The target was the DRBM domain-containing protein from Trametes cubensis.

Target sequence: MWGYLPQLNQWGGTALNWETERVGGKDHIPIFKAIPVYHGERLEVFAAQGESKKAAKENAAALMAQSGHC

Starting antibody Fv, with heavy (HC) and light (LC) chains each numbered sequentially: VH: QVQLVQSGAEVKKPGASVKVSCKASGYSFLAYAISWVRQAPGQGIEWMGWIDPDNGKTNYAQKVQGRVTMTTDRSTSTAYMDLRSLRSDDTAVYYCARGHPLAGFGGGNLLWFAVWGQGTTVTVSS VL: DVVMTQSPLSLPVTLGQPASISCRSSQSLVNKFGNTFLNWFQQRPGQSPRRLIYKASDRDSGVPDRFSGSGSGTDFTLKISRVEAEDVGFYYCMQSFEEPYTFGGGTKVEIK

Modelled complex:
Amino acid sequence: MWGYLPQLNQWGGTALNWETERVGGKDHIPIFKAIPVYHGERLEVFAAQGESKKAAKENAAALMAQSGHC
Amino acid sequence: QVQLVQSGAEVKKPGASVKVSCKASGYSFLAYAISWVRQAPGQGIEWMGWIDPDNGKTNYAQKVQGRVTMTTDRSTSTAYMDLRSLRSDDTAVYYCARGHPLAGFGGGNLLWFAVWGQGTTVTVSS
Amino acid sequence: DVVMTQSPLSLPVTLGQPASISCRSSQSLVNKFGNTFLNWFQQRPGQSPRRLIYKASDRDSGVPDRFSGSGSGTDFTLKISRVEAEDVGFYYCMQSFEEPYTFGGGTKVEIK
């Protein structure tokens, strides 16, 4: 199951960064949020959640791909 | 807070060129592409193309291909649209609009045109 | 190119009454992920366009909830549940599915 995160990171290079944080859930089922940051611009419209920081970033990358890229 | 402010109205003769500026503020200029559209009197809105300020990549609508050059100046956060060999049917209001953050990477675009400049009237008459 | 056909061209309305504008595309605007690349814009007299709706039905920030979009595939509708005086102007649908991005011919909304 391959997401778009590696392609997006390669495309964005050093200009693409991520803000991740835990935003809820129980200890054994945490909820994380990831927001892509491109050229210092927080792209909140593509923010996503997941059960890990990686899953949240993968879901955010998928939202970006679904906006017409890839 | 996010603003696109365009240069003033222009009156030109056929065969001349016009260069319209679009100064961006309130966001990271390199993060979003800039699109240009125009609206002729009594007509609908026509897309002209976009430019990605991060890498200079452009994509022009076929109708204006060969007559338009879009550029940016990152030091002033300003986009430019230069339209050459003007004809009377180029008379229109020209708008810049903020585009998608990853323009040129893929097909359709969900975020185009959320923020518009105020428009620049260009009149081409003999 | 994707052709966008709007109707009606002119829509006189009574204040407080509903209004409905139709838009049809010459091909589906849905991508492989299920997103619909249909947008609605309002252009008040003397102003630049303002985006009201994207993804066929999502309101932009600050857009009153009396505006709603619906439809999928090729047939789309913008509804104003109760027209106010500030709603006078032109309304355009636009596809951002494929380049060149294309607009409908516009619908003039005016108070009768």
């Amino acid at each position: 199951m391959w997401g778009y995160l590696p392609q997006l990171n390669q495309w964005g290079g050093t200009a693409l960064n991520w803000e991740t944080e835990r935003v809820g859930g129980k200890d054994h089922i945490p909820i994380f949020k990831a927001i892509p940051v491109y050229h210092g611009e927080r792209l909140e419209v593509f923010a996503a959640q997941g059960e890990s920081k990686k899953a949240a970033k993968e879901n955010a990358a998928a939202l970006m791909a679904q906006s017409g890229h890839c | 807070q996010v603003q696109l402010v365009q240069s003033g109205a222009e009156v030109k003769k056929p065969g001349a060129s016009v260069k319209v500026s679009c100064k961006a503020s309130g966001y990271s200029f390199l993060a979003y592409a800039i699109s240009w559209v125009r609206q002729a009197p009594g007509q609908g809105i026509e897309w002209m193309g976009w430019i990605d300020p991060d890498n200079g990549k452009t994509n022009y609508a076929q109708k204006v291909q060969g007559r338009v050059t879009m550029t940016t100046d990152r030091s002033t956060s300003t986009a430019y649209m230069d339209l050459r060999s003007l004809r009377s049917d180029d008379t229109a209001v020209y708008y810049c609009a903020r585009g998608h953050p990853l323009a040129g990477f893929g097909g359709g675009n969900l975020l185009w045109f959320a923020v518009w400049g105020q428009g620049t009237t260009v009149t081409v008459s003999s | 190119d994707v052709v966008m056909t709007q109707s009606p061209l002119s829509l006189p309305v009574t204040l407080g009454q509903p209004a409905s504008i139709s838009c049809r595309s010459s091909q589906s605007l849905v991508n492989k992920f299920g997103n619909t690349f249909l947008n609605w814009f309002q252009q008040r007299p003397g102003q630049s366009p303002r985006r009201l709706i994207y993804k066929a039905s999502d309101r932009d920030s600050g857009v009153p909830d009396r505006f709603s979009g619906s439809g999928s595939g090729t047939d789309f509708t913008l509804k104003i549940s109760r027209v106010e005086a500030e709603d006078v102007g032109f309304y355009y649908c636009m596809q951002s599915f494929e380049e060149p991005y294309t607009f409908g011919g516009g619908t003039k909304v005016e108070i009768k």

All structures and effects of sequence changes described here were computed predictions, not measurements.

The first step, HC L111Y, left predicted binding essentially unchanged. In CDR-H3, the leucine lay against target V45 and F46. Tyrosine kept both contacts and also reached S67, but the larger ring apparently added little to a patch that leucine already covered. The starting design was retained.

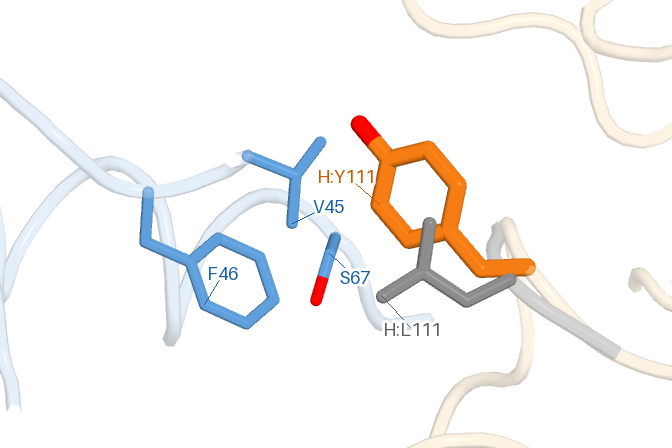
HC L111Y beside target V45, F46 and S67, with the old side chain in gray, the new one in orange and target residues in blue. In every panel, a dashed line is a polar contact in that particular model; some don't hold up in repeat predictions, and the text doesn't count them.

With LC F33W/N35W, predicted binding improved. In CDR-L1, position 33 stayed against target Q66 but left Y4. The asparagine at 35 had only hydrogen-bonded to the Q66 backbone, whereas tryptophan bonded to Q66 and rested on L63, Q66 and S67. That broader coverage may have outweighed losses elsewhere, including a backbone bond from HC L110 to target S67. Both changes were kept.

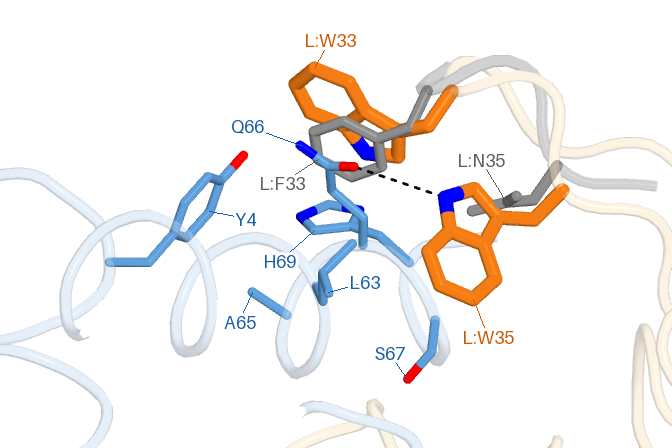
LC F33W/N35W with target residues including Y4, L63, Q66 and S67.

Adding HC S28K/H100T/F105Y gave a design predicted to bind more tightly again. In CDR-H1, lysine traded serine's contacts with target H39 for one with G40, keeping the backbone hydrogen bond to E41. In CDR-H3, position 100 gave up only a faint contact with target F46. HC Y105 sat against Q7, L8, W11 and A65 as phenylalanine had, and added a hydrogen bond to Q7, which its hydroxyl makes possible. New bonds also linked HC G108 to target S67 and LC N31 to G68. No single change could be credited, and all three were carried forward.

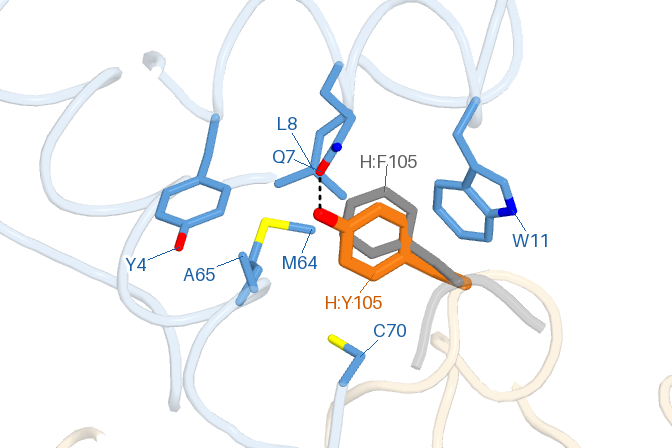
HC F105Y among target residues including Q7, L8, W11 and A65.

The next step combined HC G106Y with LC K32N/F97L, and predicted binding was reduced. The new tyrosine reached target L8, A65 and C70, but its neighbour HC Y105 lost L8 and A65, suggesting that the rings competed for one surface. LC position 32 lost a marginal contact with target C70, and leucine at 97 in CDR-L3 only grazed H69, where phenylalanine had been well seated. The changes were dropped.

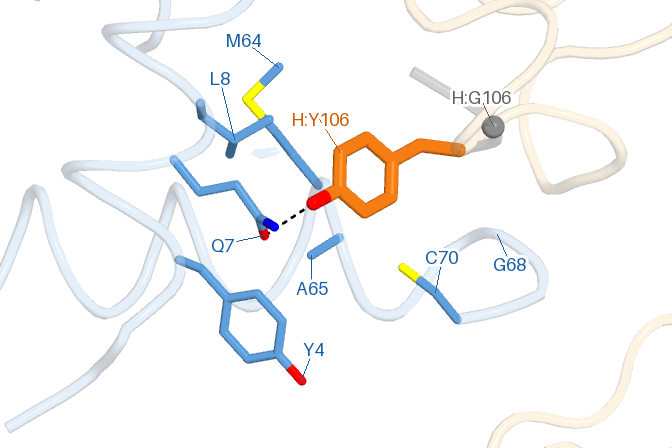
HC G106Y near target L8, A65 and C70.

On its own, HC D52T yielded what was expected to be a stronger binder, and this became the best design so far. Neither aspartate nor threonine at this CDR-H2 position made a lasting contact with the target, so the contacts did not explain the gain. An indirect effect of removing the negative charge was one possibility.

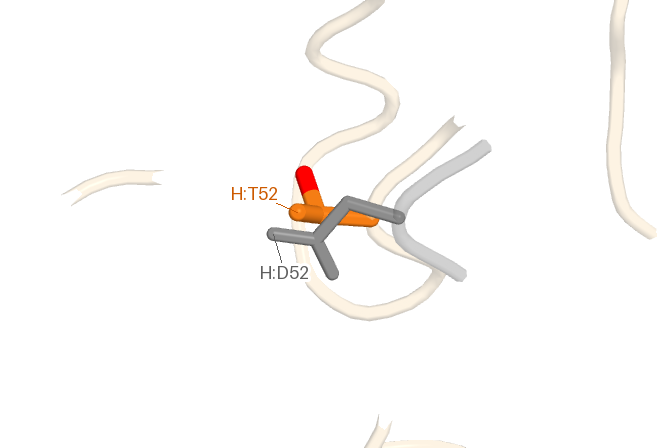
HC D52T, with no target residue close enough to be drawn.

Predicted binding fell sharply when HC Y27S/G106R was paired with LC K32I. HC position 27 and LC position 32 lost only glancing contacts, with target E41 and C70 respectively. The arginine settled against A65 and G68, while HC G108 and N109 lost their backbone hydrogen bonds to target S67. A long side chain in place of glycine may have distorted the loop, though it was not tested alone. None of the changes was kept.

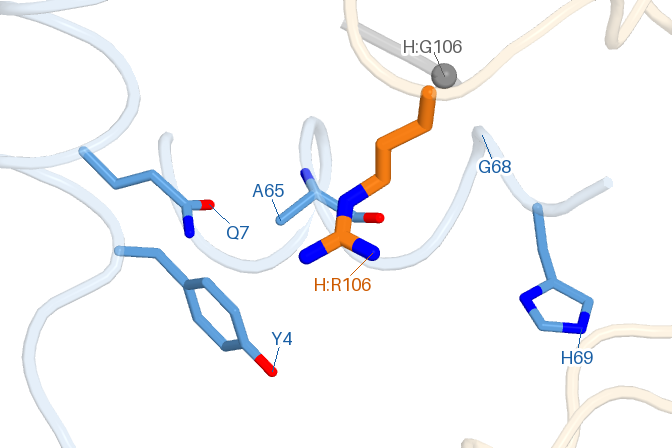
HC G106R near target A65, G68 and H69.

HC P101A with LC K32R was predicted to bind more weakly than the best design so far and was set aside. The CDR-H3 proline had touched both target Y38 and L43, but alanine reached only L43, and HC L110 came away from F46. The light-chain arginine found no stable partner. Proline's ring may have supplied both nonpolar surface and a useful restraint on the loop.

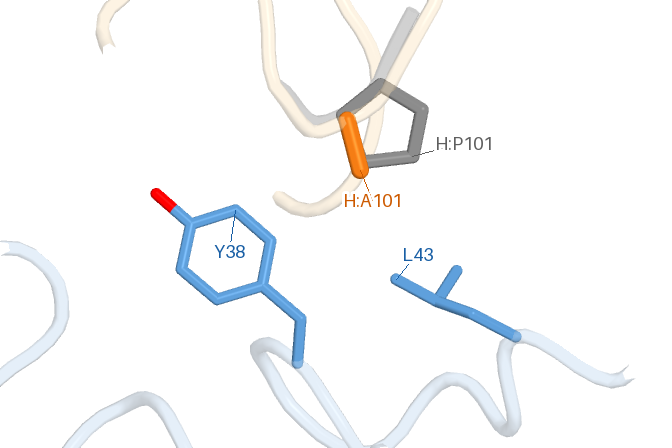
HC P101A beside target Y38 and L43.

HC G108E/L110V was expected to be a much weaker binder and was discarded. Glutamate lay against target H69 without the backbone bonds that glycine had made to S67, and valine touched S67 where leucine had covered F46. The antibody shifted on the target, and LC N31 lost its bond to G68. Glycine permits close approach and unusual backbone angles, either of which this part of CDR-H3 may have needed.

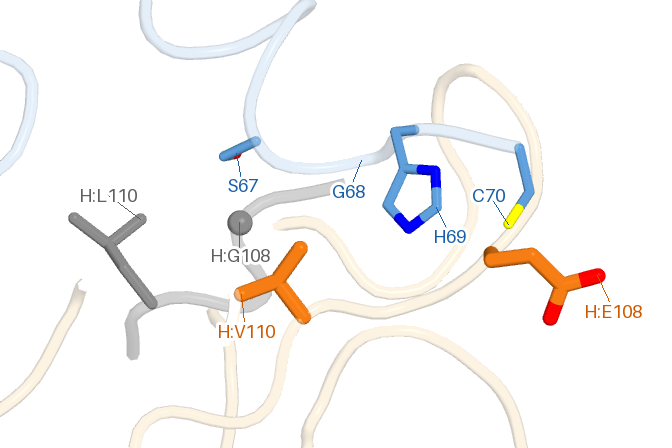
HC G108E/L110V near target S67, G68, H69 and C70, with the old binder laid onto the new pose.

The single change LC W35F reduced predicted binding, so tryptophan stayed. Phenylalanine still met target Q66 and S67 and even added L63. The cost appeared in the other chain, where HC G108 and N109 lost their backbone bonds to S67. The larger tryptophan ring may have helped hold that target residue in position against CDR-H3.

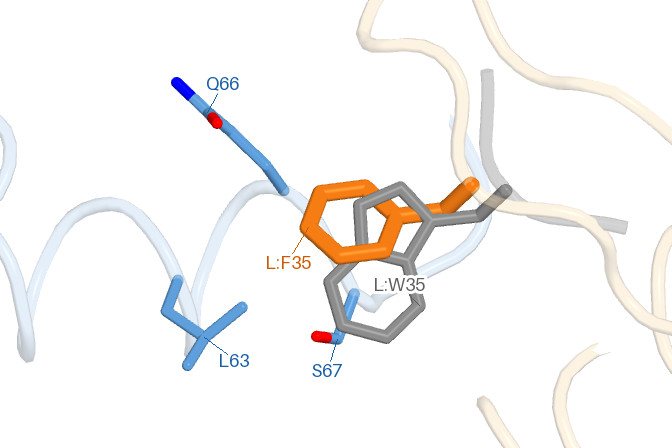
LC W35F beside target L63, Q66 and S67.

After HC G104F/N109H, the antibody was predicted to bind far more weakly. Glycine had only brushed target W11, while phenylalanine met Q7, L8, W11 and A65, the patch used by HC Y105. Histidine touched S67 and G68 but lacked asparagine's backbone bond to S67. The pose moved, and HC K28 lost target G40 and E41, while HC R98 formed a salt bridge with E41. The new contacts apparently could not make up for those displaced, and the pair was rejected.

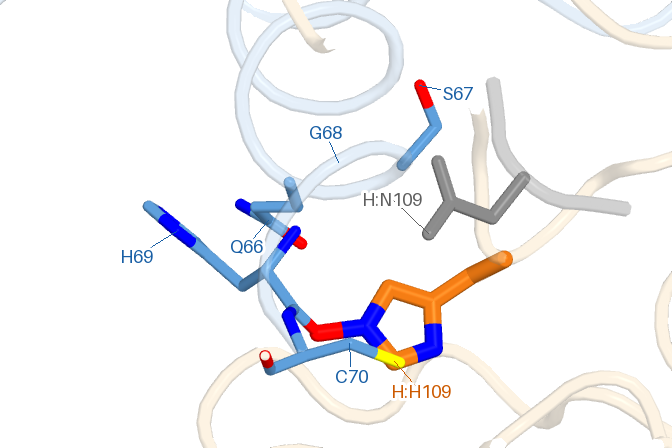
HC N109H alongside target residues Q66 to C70.

HC K28L/D54Q also greatly reduced predicted binding and was not kept. Leucine lay against target H39, giving up lysine's contacts with G40 and E41, including the backbone bond. In CDR-H2, aspartate had hydrogen-bonded to target Y38 and H39, whereas glutamine held on to neither. A short, charged acceptor probably suited those two side chains better than a longer neutral amide, although either change could have driven the loss.

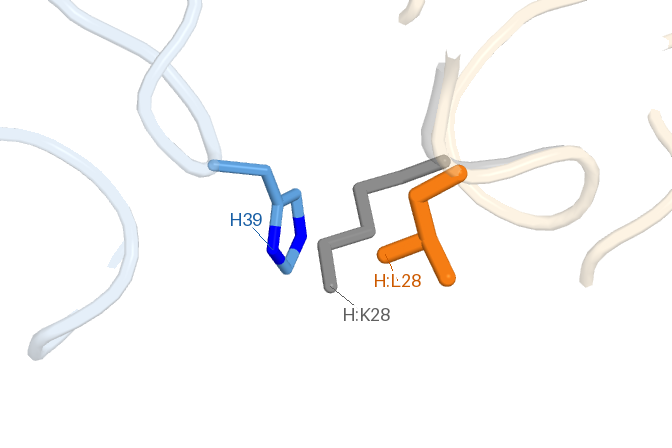
HC K28L beside target H39, with the old binder laid onto the new pose.

With LC F37S alone, the design was expected to be a far weaker binder. The phenylalanine, in CDR-L1, had rested on target S67 and G68. The serine variant could not be placed reliably on the target, so its contacts were unknown. A small polar side chain probably could not replace a flat ring lying against these small residues, and phenylalanine was retained.

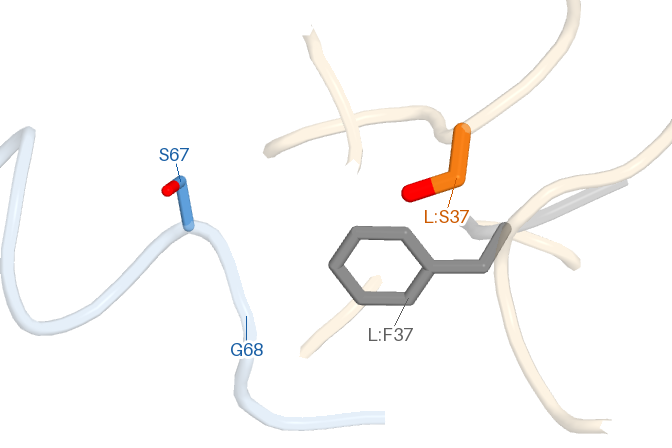
LC F37S with target S67 and G68.

Combining HC G106D with LC K32R/F97Q caused a large drop in predicted binding. Beforehand, the glycine had skimmed target G68 and H69, the lysine had skimmed C70, and the phenylalanine had leaned on H69. No dependable arrangement emerged for the variant, so the loss could not be traced to particular contacts. The best design so far stood.

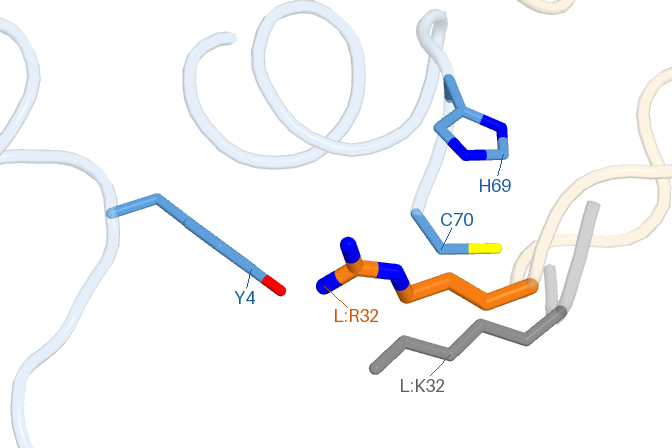
LC K32R near target Y4, H69 and C70, with the variant laid onto the earlier design's pose.

A step joining HC G107D/G108L to LC F37W was predicted to bind much more weakly and was abandoned. Aspartate gained a backbone bond to target H69, but leucine met M64 and lacked glycine's bonds to S67. The light-chain tryptophan kept S67 while losing G68, and HC Y105 lost its bond to Q7. Adding side chains to this glycine run again seemed to disturb the surrounding fit.

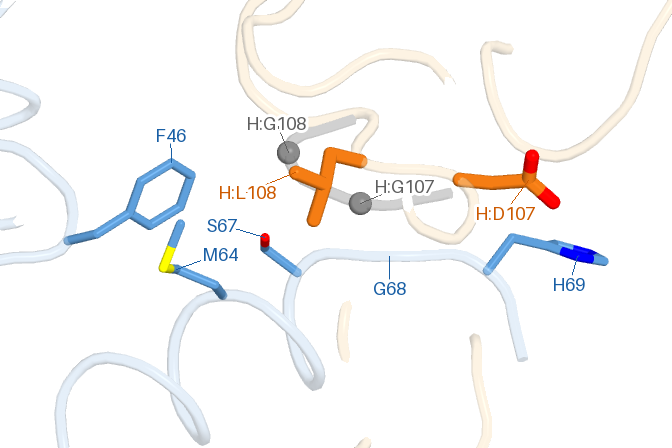
HC G107D/G108L among target F46, M64, S67, G68 and H69.

For HC Y32H/G106S with LC N31D, predicted binding was greatly reduced, and the changes were left out. In CDR-H1, histidine only grazed target E41, where tyrosine had sat firmly, while serine at 106 remained marginal. LC D31 touched H69 but lost asparagine's hydrogen bonds to the target backbone at Q66 and G68, plausibly because aspartate cannot donate a hydrogen to a carbonyl. The bonds from HC G108 and N109 to target S67 also disappeared.

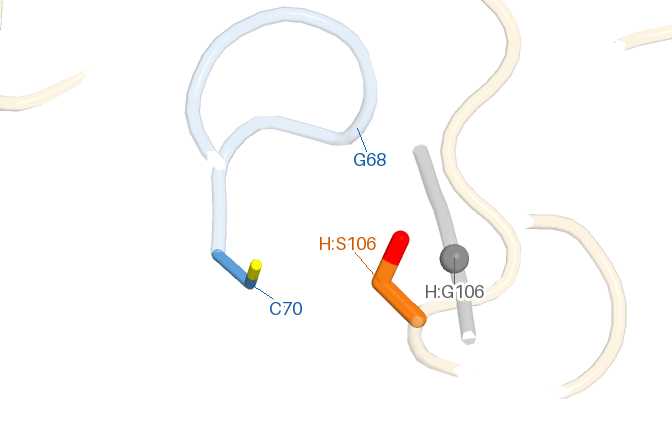
HC G106S beside target G68 and C70.

The best design overall carried HC S28K/D52T/H100T/F105Y and LC F33W/N35W, and was predicted to bind far more tightly than the starting antibody.

Final design: VH: QVQLVQSGAEVKKPGASVKVSCKASGYKFLAYAISWVRQAPGQGIEWMGWITPDNGKTNYAQKVQGRVTMTTDRSTSTAYMDLRSLRSDDTAVYYCARGTPLAGYGGGNLLWFAVWGQGTTVTVSS VL: DVVMTQSPLSLPVTLGQPASISCRSSQSLVNKWGWTFLNWFQQRPGQSPRRLIYKASDRDSGVPDRFSGSGSGTDFTLKISRVEAEDVGFYYCMQSFEEPYTFGGGTKVEIK

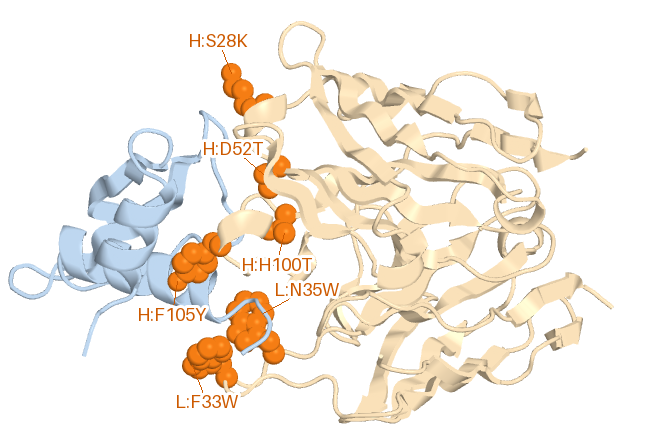
The final complex, with the target in pale blue, the binder in pale orange and side chains that differ from the start as orange spheres.

The predictions favored a binder that gripped the target's Q66 to C70 stretch with both chains. HC G108 and N109 supplied backbone hydrogen bonds to target S67, the neutral amide of LC N31 bonded to the backbone at Q66 and G68, and aromatic rings at LC 33, 35, 37 and 97 lined the segment. Single changes supported tryptophan over phenylalanine at LC 35 and phenylalanine over serine at LC 37, as well as threonine over aspartate at HC 52, which made no steady contact.

Elsewhere, the favored design placed nonpolar HC P101, L102, L110 and L111 across target W11, Y38, L43, V45, F46 and M64, with a hydrogen-bonding aromatic at HC 105 beside Q7 and W11. HC D54 offered a short acceptor to target Y38 and H39, while HC K28 and Y32 held E41. These preferences were less certain, resting mostly on modelled contacts and combined changes.

The main thing to avoid was adding side chains to the glycines at HC 104, 106, 107 and 108. Every variant that did so was predicted to bind more weakly, although each carried other changes too. Extra contacts did not pay when they came at the expense of the bonds from HC G108 and N109 to target S67.